# Nanobody design against hydroxysteroid dehydrogenase-like protein 2

The target is hydroxysteroid dehydrogenase-like protein 2 from Bacteroidota.

Target sequence: MNVREFLMDLPSKISPEAIEGKESLFHFLISGEEGGNFTARIKDGKAEVIEGLEDEPKCVIKTSDSVFSKILSGKQNPQMAVFTGKLKISNLSEMMKFAKVLGLM

Starting nanobody, numbered sequentially: QVQLQESGGGLVQAGGSLRLSCAASGYSISDASNAWYRQAPGKEREFVAAISTGGSTEYADSVKGRFTISRDNAKNTVYLQMNSLKPEDTAVYYCAALSVRYGGLNMYWGQGTQVTVSS

This is the structural model for those sequences.
């Protein structure tokens, strides 16, 4: 699973109904050769993902490209990754509102 | 309310053993991933061991082979068996839980139990 491609394609896979009435902003800090820094914005029934870190995030998600890829493919339990420090989430409650949409559930 | 209560700490000589218990209430431990952390004086809290809902385990390198995390779902209790203890294992040990059942993913902490390993 290519993490960059997954994140950049997320807006095309999110139904407006799944995010209706919701507003949030995420930073993804993904280390490794296939990682990068991304901003995911949810507002007005739309999702956008761009490369780079813009605006003030409500939640910062920090991990490696390999760990994130394993989580997306079901090979890494995300709760165990949080415990071991492989996945750092600055705002768990905000992340949970969007966890399914973000591929972390 | 989710509550975690550690017990079983104490003073033990190097090479000895202790078993820590973490009694959980307000949720079923079978529905959460559970972990042990520790904090030595003047140091940051550090990961020790974790067990997933499916029963898989992870350990910090410093305790691998000496410590074993386990659980008893009937008693709603998580355990840490600590063998071959060293003075460097001296710390306050905290139980933690990460659960998704109550409207979000939440990290819950116990109050801690002191383990002191004398040389």
């Amino acid at each position: 699973m290519n993490v960059r491609e997954f994140l950049m394609d997320l807006p095309s896979k999110i139904s407006p109904e799944a995010i209706e009435g919701k507003e949030s902003l995420f930073h993804f800090l993904i280390s490794g050769e296939e990682g990068g820094n991304f901003t995911a914005r949810i507002k007005d029934g739309k999702a956008e993902v761009i490369e780079g870190l813009e605006d003030e995030p409500k939640c910062v998600i920090k991990t490696s490209d390999s760990v994130f890829s394993k989580i997306l493919s079901g090979k890494q339990n995300p709760q165990m990754a949080v415990f071991t420090g492989k996945l750092k989430i600055s705002n768990l409650s905000e992340m949970m509102k969007f966890a399914k949409v973000l591929g972390l559930m | 309310q989710v509550q975690l209560q550690e017990s079983g700490g104490g003073l033990v000589q190097a090479g000895g053993s202790l078993r820590l218990s973490c009694a959980a209430s307000g949720y079923s431990i079978s529905d959460a991933s559970n972990a042990w952390y520790r904090q030595a004086p003047g140091k940051e809290r550090e990961f020790v061991a974790a067990i997933s809902t499916g029963g898989s385990t992870e350990y910090a390198d410093s305790v691998k082979g000496r410590f074993t995390i386990s659980r008893d779902n009937a008693k709603n209790t998580v355990y840490l068996q600590m063998n071959s203890l060293k003075p460097e294992d001296t710390a306050v040990y905290y139980c933690a839980a990460l659960s998704v059942r109550y409207g979000g993913l939440n990290m819950y902490w116990g109050q801690g139990t002191q383990v002191t390993v004398s040389s």

All structures and binding outcomes here come from computation, not experiment.

## Trial 1

S52V, L98Y, G104V and L105M alter the starting nanobody, the first parent. Binder Ser52 touches target Met80, and Leu98 lies against target Gln79, Val82 and Phe83. Binder Gly104 grazes target Met96, while Leu105 meets target Gln79, Leu92 and Met96.

The variant is predicted to lose affinity. It has no reliable modelled pose, so contacts cannot explain the loss.

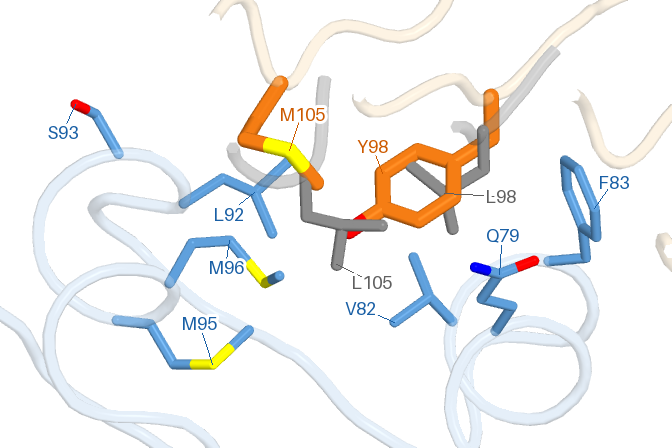
L98Y and L105M, with old side chains gray and new ones orange, near target residues including Gln79, Phe83 and Met96 in blue. Only one of the repeated predictions is pictured each time, with dashes for its possible hydrogen bonds; the text goes by what most predictions agree on, which may be fewer bonds.

## Trial 2

S33D, A50V, I51L and S99T come together. Binder Ser33 hydrogen-bonds to target Gln79 and touches Phe83, while Ala50 sits against target Met80 and Phe83. Binder Ile51 only brushes Met80, and Ser99 makes no lasting contact.

Predicted affinity falls far below the parent's. The new contacts are uncertain, but added charge or bulk near Phe83 may be responsible.

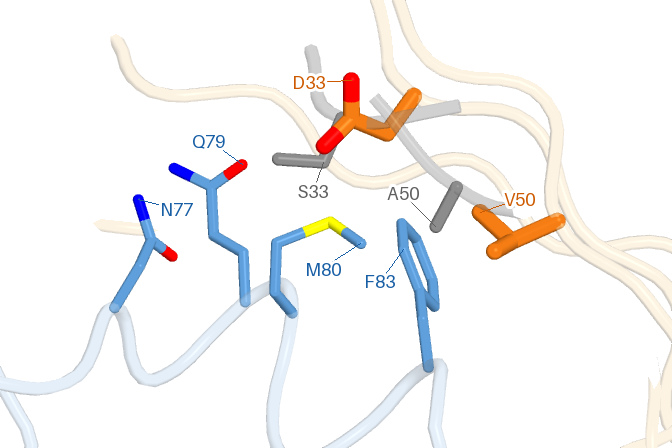
S33D and A50V beside target Asn77, Gln79, Met80 and Phe83.

## Trial 3

S33N alone replaces the binder's hydrogen-bond partner for target Gln79 with a longer amide.

The predicted outcome is a loss of affinity. No dependable pose emerges. Asparagine can also form hydrogen bonds, but may not fit its surroundings in this parent.

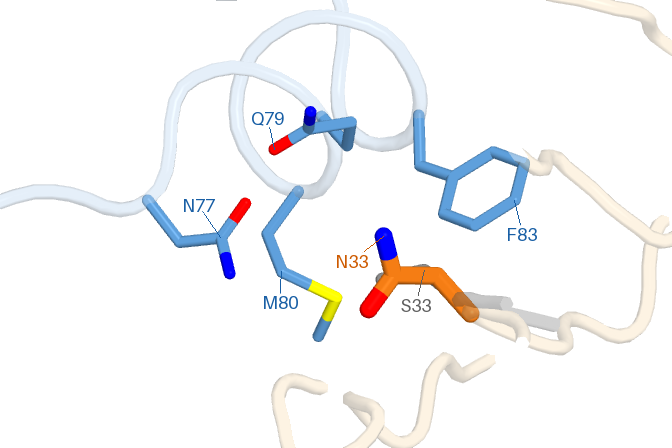
S33N beside target Asn77, Gln79, Met80 and Phe83.

## Trial 4

This trial combines S33M, T53N, T57Y and E58F. Binder Ser33 bonds to target Gln79, Glu58 rests against target Met80 and Thr84, Thr57 skims Met80, and Thr53 has no stable contact.

Modelling places the variant far below the parent, with its position unresolved. Methionine cannot replace serine's hydroxyl, though the two new aromatic rings could also matter.

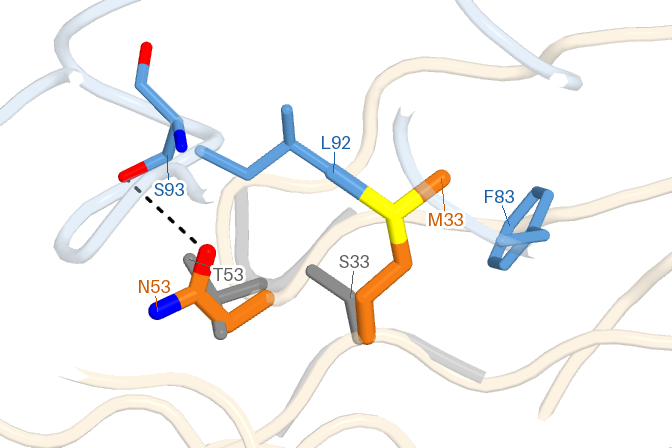
S33M and T53N near target Phe83, Leu92 and Ser93, with the old binder overlaid on the new pose.

## Trial 5

S33N and L98Y join N34M and A97W. Binder Ser33 and Leu98 both touch target Gln79 and Phe83, while Asn34 and Ala97 scarcely reach Phe83.

The binder is expected to hold on far more loosely than the parent. Tryptophan might crowd the base of CDR3, but no trustworthy pose supports a specific cause.

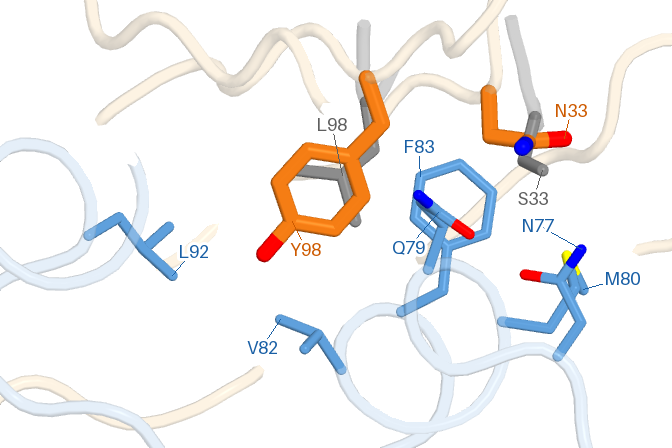
L98Y and S33N near target Gln79, Met80, Val82 and Phe83.

## Trial 6

D31T removes a negative charge from the binder's CDR1, where Asp31 makes no consistent target contact.

The variant is predicted to keep about the same affinity. Thr31 does not engage the target either, which probably explains the tie. The parent stays.

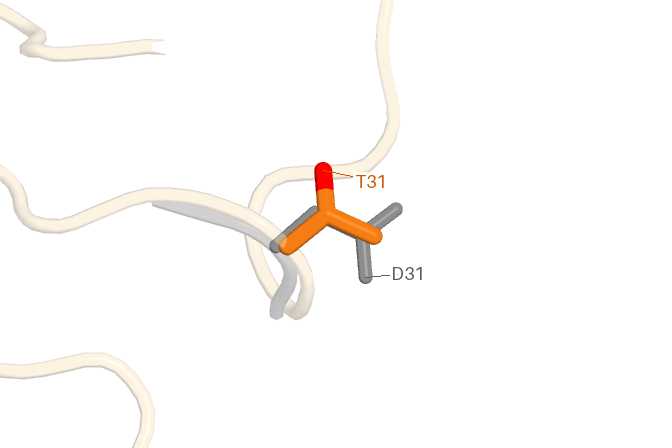
D31T, with no target residue close enough to draw.

## Trial 7

S33L puts a branched hydrocarbon where binder Ser33 meets target Gln79 and Phe83.

Computed affinity drops sharply relative to the parent. The pose is uncertain, but this single substitution suggests that position 33 needs a compact hydrogen-bonding side chain.

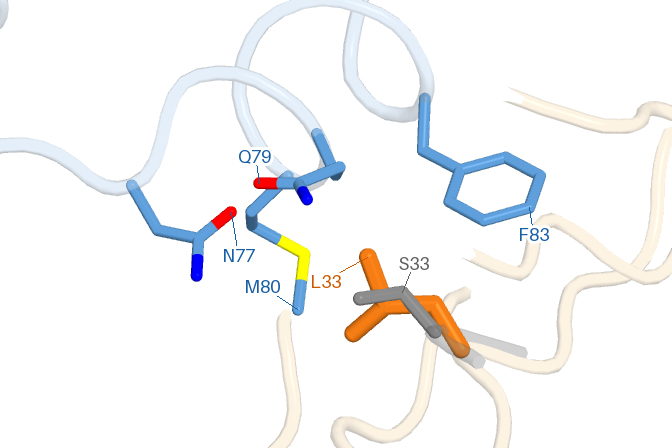
S33L beside target Asn77, Gln79, Met80 and Phe83.

## Trial 8

The substitutions are A32S, N34I, A35G and M107V. Binder Ala35 and Met107 lie against target Phe83, Asn34 grazes it, and Ala32 has no regular partner.

The prediction is a loss of affinity, without a clear pose. Shortening residues 35 and 107 may leave the target's ring less well covered.

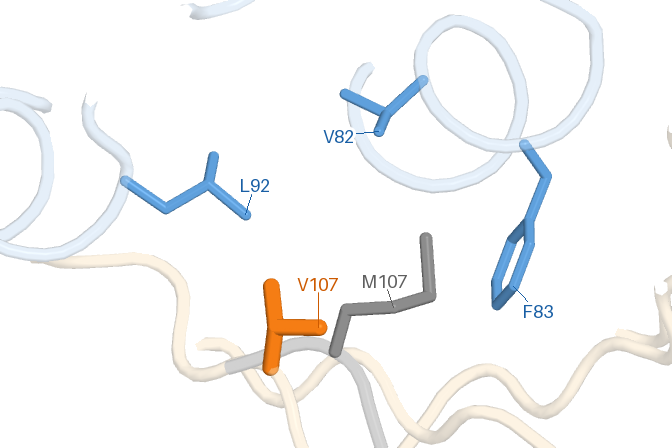
M107V beside target Val82, Phe83 and Leu92.

## Trial 9

N34H, L98F and M107L all border target Phe83. Binder Asn34 brushes it, Met107 contacts it, and Leu98 spans it along with target Gln79 and Val82.

Modelling places this variant above the parent, and it becomes the new parent. Phe98 keeps leucine's contacts and adds target Leu92. His34 and Leu107 behave like their predecessors, while binder Leu105 loses target Gln79. The larger ring plausibly covers this hydrophobic patch better, although no substitution is tested separately.

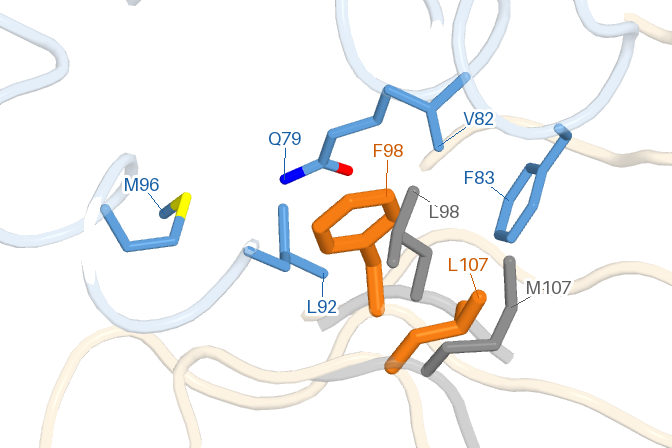
L98F and M107L near target Gln79, Val82, Phe83 and Leu92.

## Trial 10

S33F, A50G and S52I change binder Ser33, which bonds to target Gln79, and Ala50 and Ser52, which both touch target Met80.

The modelled grip is far looser than the parent's, and the placement is unreliable. Losing the hydrogen-bonding group at 33 is a possible cause, as with S33L.

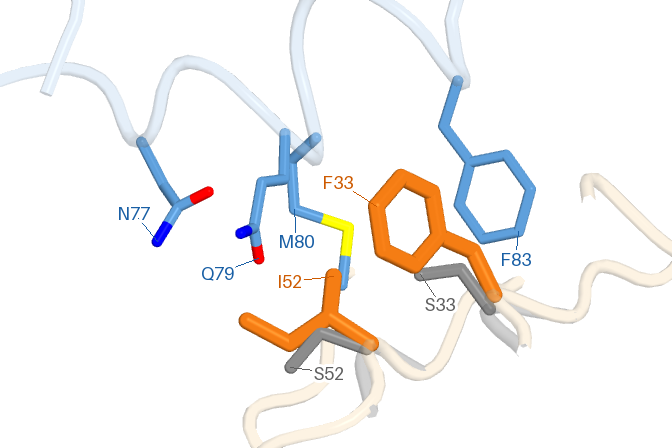
S33F and S52I near target Gln79, Met80 and Phe83, with the old binder overlaid on the new pose.

## Trial 11

S52W, T57W and E58D reshape CDR2. Binder Ser52 and Glu58 contact target Met80, Thr57 skims it, and Glu58 also reaches target Thr84.

The variant is predicted to bind much more weakly. Its contacts are unresolved; two tryptophans may be too bulky here, or aspartate too short.

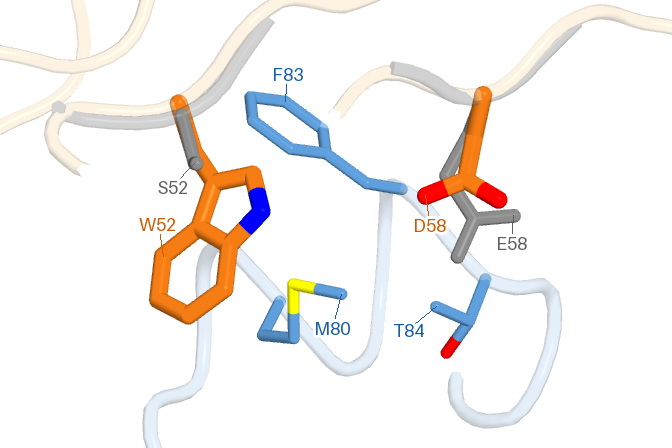
S52W and E58D near target Met80, Phe83 and Thr84, with the old binder overlaid on the new pose.

## Trial 12

E58P and F98Y accompany the reversion L107M. Binder Glu58 touches target Met80 and Thr84, Phe98 covers target Gln79, Val82, Phe83 and Leu92, and Leu107 meets Phe83.

Predicted affinity decreases steeply, and no pose is convincing. Proline may distort the backbone, or tyrosine may bring a hydroxyl into a nonpolar patch.

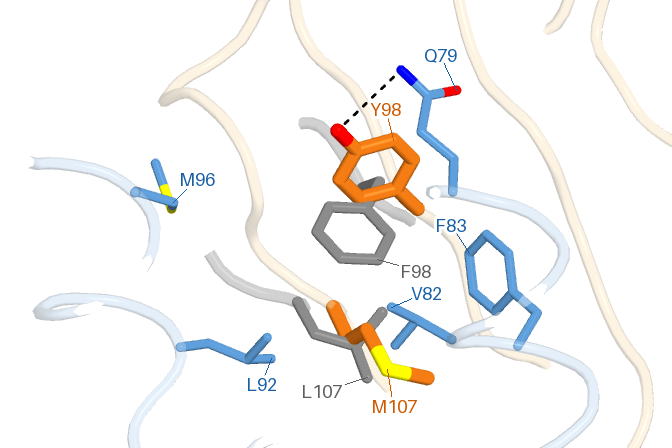
F98Y and L107M near target Val82, Phe83, Leu92 and Met96.

## Trial 13

S33N returns, now in the parent carrying His34, Phe98 and Leu107. Binder Ser33 still bonds to target Gln79 and touches Phe83.

The predicted outcome is a gain of affinity, and Asn33 is carried forward. It keeps the hydrogen bond and lies against target Met80 and Phe83. Because the same substitution loses in trial 3, its benefit appears to depend on one or more of the trial 9 changes, perhaps through a shift that accommodates the amide.

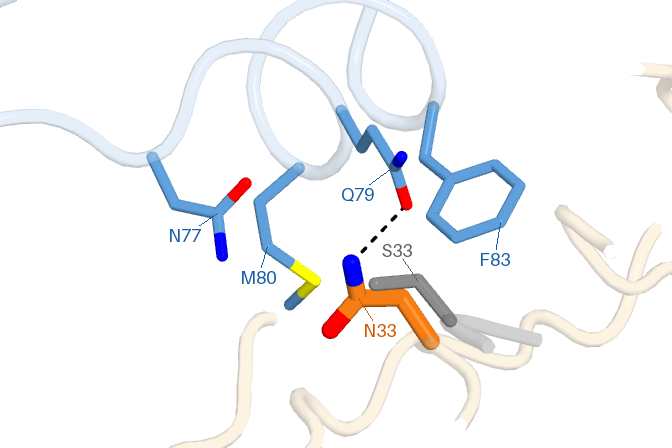
S33N beside target Asn77, Gln79, Met80 and Phe83.

## Trial 14

This trial makes N33H, H34L, A35I and A50R. Binder Asn33, Ala35 and Ala50 surround target Phe83, which His34 grazes. Asn33 also bonds to target Gln79 and, like Ala50, touches Met80.

The variant ranks far below the parent in predicted binding. The pose is uncertain, but enlarging both alanines probably leaves too little room for Phe83.

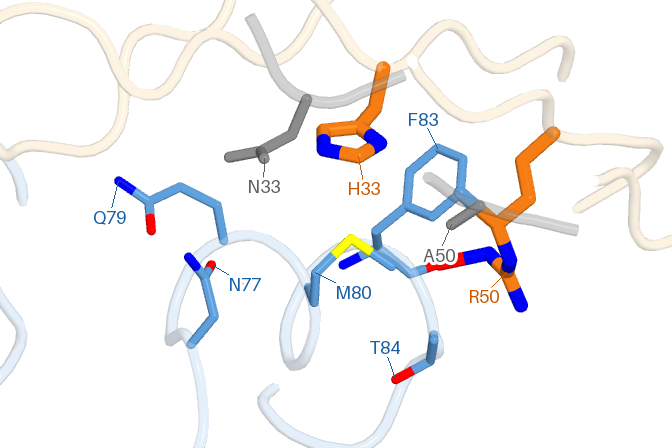
N33H and A50R near target Gln79, Met80, Phe83 and Thr84.

## Trial 15

S28P, S52D, S56D and Y102R span all three CDRs. Binder Ser52 contacts target Met80 and Ser56 brushes it, while Ser28 and Tyr102 have no persistent contacts.

The binder is expected to hold on more tightly than the parent, and all four substitutions are kept. Contacts at these positions are unchanged. Elsewhere, binder Leu107 gains target Leu92, and Asn33 settles against target Gln79 instead of Met80 and Phe83. Altered charge or loop shape may help, but the contacts do not single out a cause.

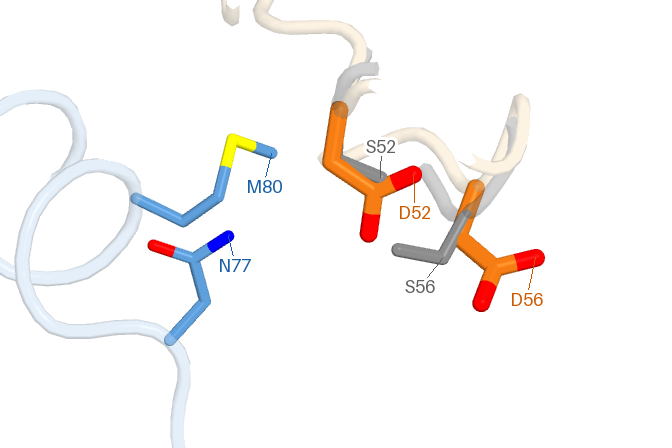
S52D and S56D beside target Asn77 and Met80.

## Trial 16

G104E adds an acidic side chain at binder Gly104, which has no sustained target contact in this parent.

The variant is predicted to roughly match the parent's affinity and is not kept. Binder Asn33 regains target Phe83, but Glu104 finds no steady partner, which may be why it matters little.

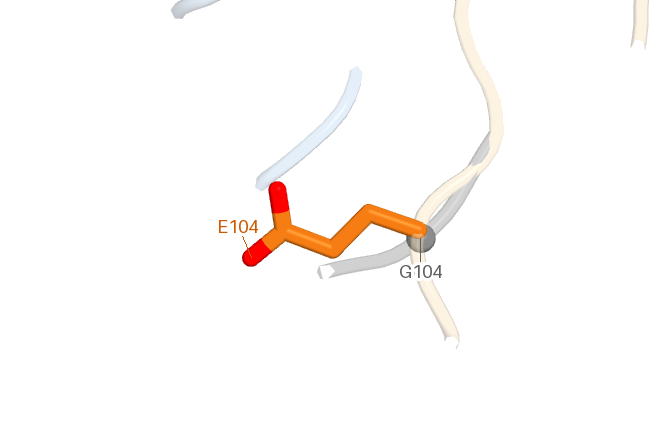
G104E, with no target residue close enough to draw.

## What the target wants

The best design comes from trial 15 and carries S28P, S33N, N34H, S52D, S56D, L98F, Y102R and M107L. Its predicted binding is far better than the starting nanobody's, with moderate confidence in the interface.

Final sequence: QVQLQESGGGLVQAGGSLRLSCAASGYPISDANHAWYRQAPGKEREFVAAIDTGGDTEYADSVKGRFTISRDNAKNTVYLQMNSLKPEDTAVYYCAAFSVRRGGLNLYWGQGTQVTVSS

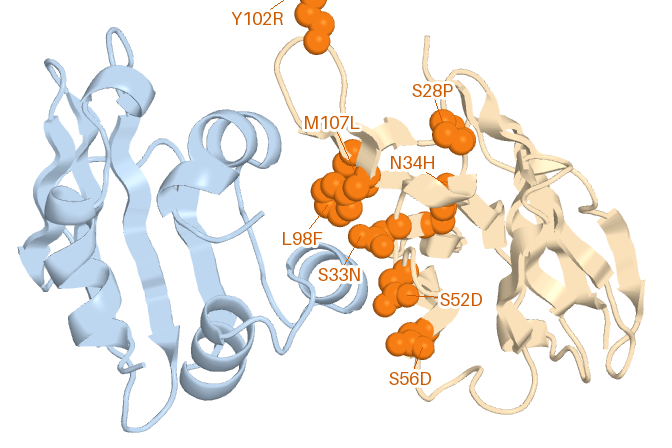
The final complex, with the target pale blue, the binder pale orange and side chains that differ from the start as orange spheres.

The predictions favor enclosing target Phe83 with binder Ala35, Tyr37, Phe47, Ala50, Phe98 and Leu107, with Tyr37 also hydrogen-bonding to its backbone. Hydrophobic CDR3 residues extend this surface: in the final model, binder Phe98 and Leu105 reach target Met96 and Met105, and Leu107 reaches target Leu92.

At binder position 33, they favor a compact, neutral hydrogen-bond partner for target Gln79: serine initially, or asparagine alongside His34, Phe98 and Leu107. Binder Asp52 and Glu58 suit the edge at target Met80.

The clearest substitution to avoid is leucine at 33. Variants with tyrosine at 98, hydrophobic residues at 52, or replacements for Ala35, Ala50 or Glu58 also lose predicted affinity, though always in combination with other changes.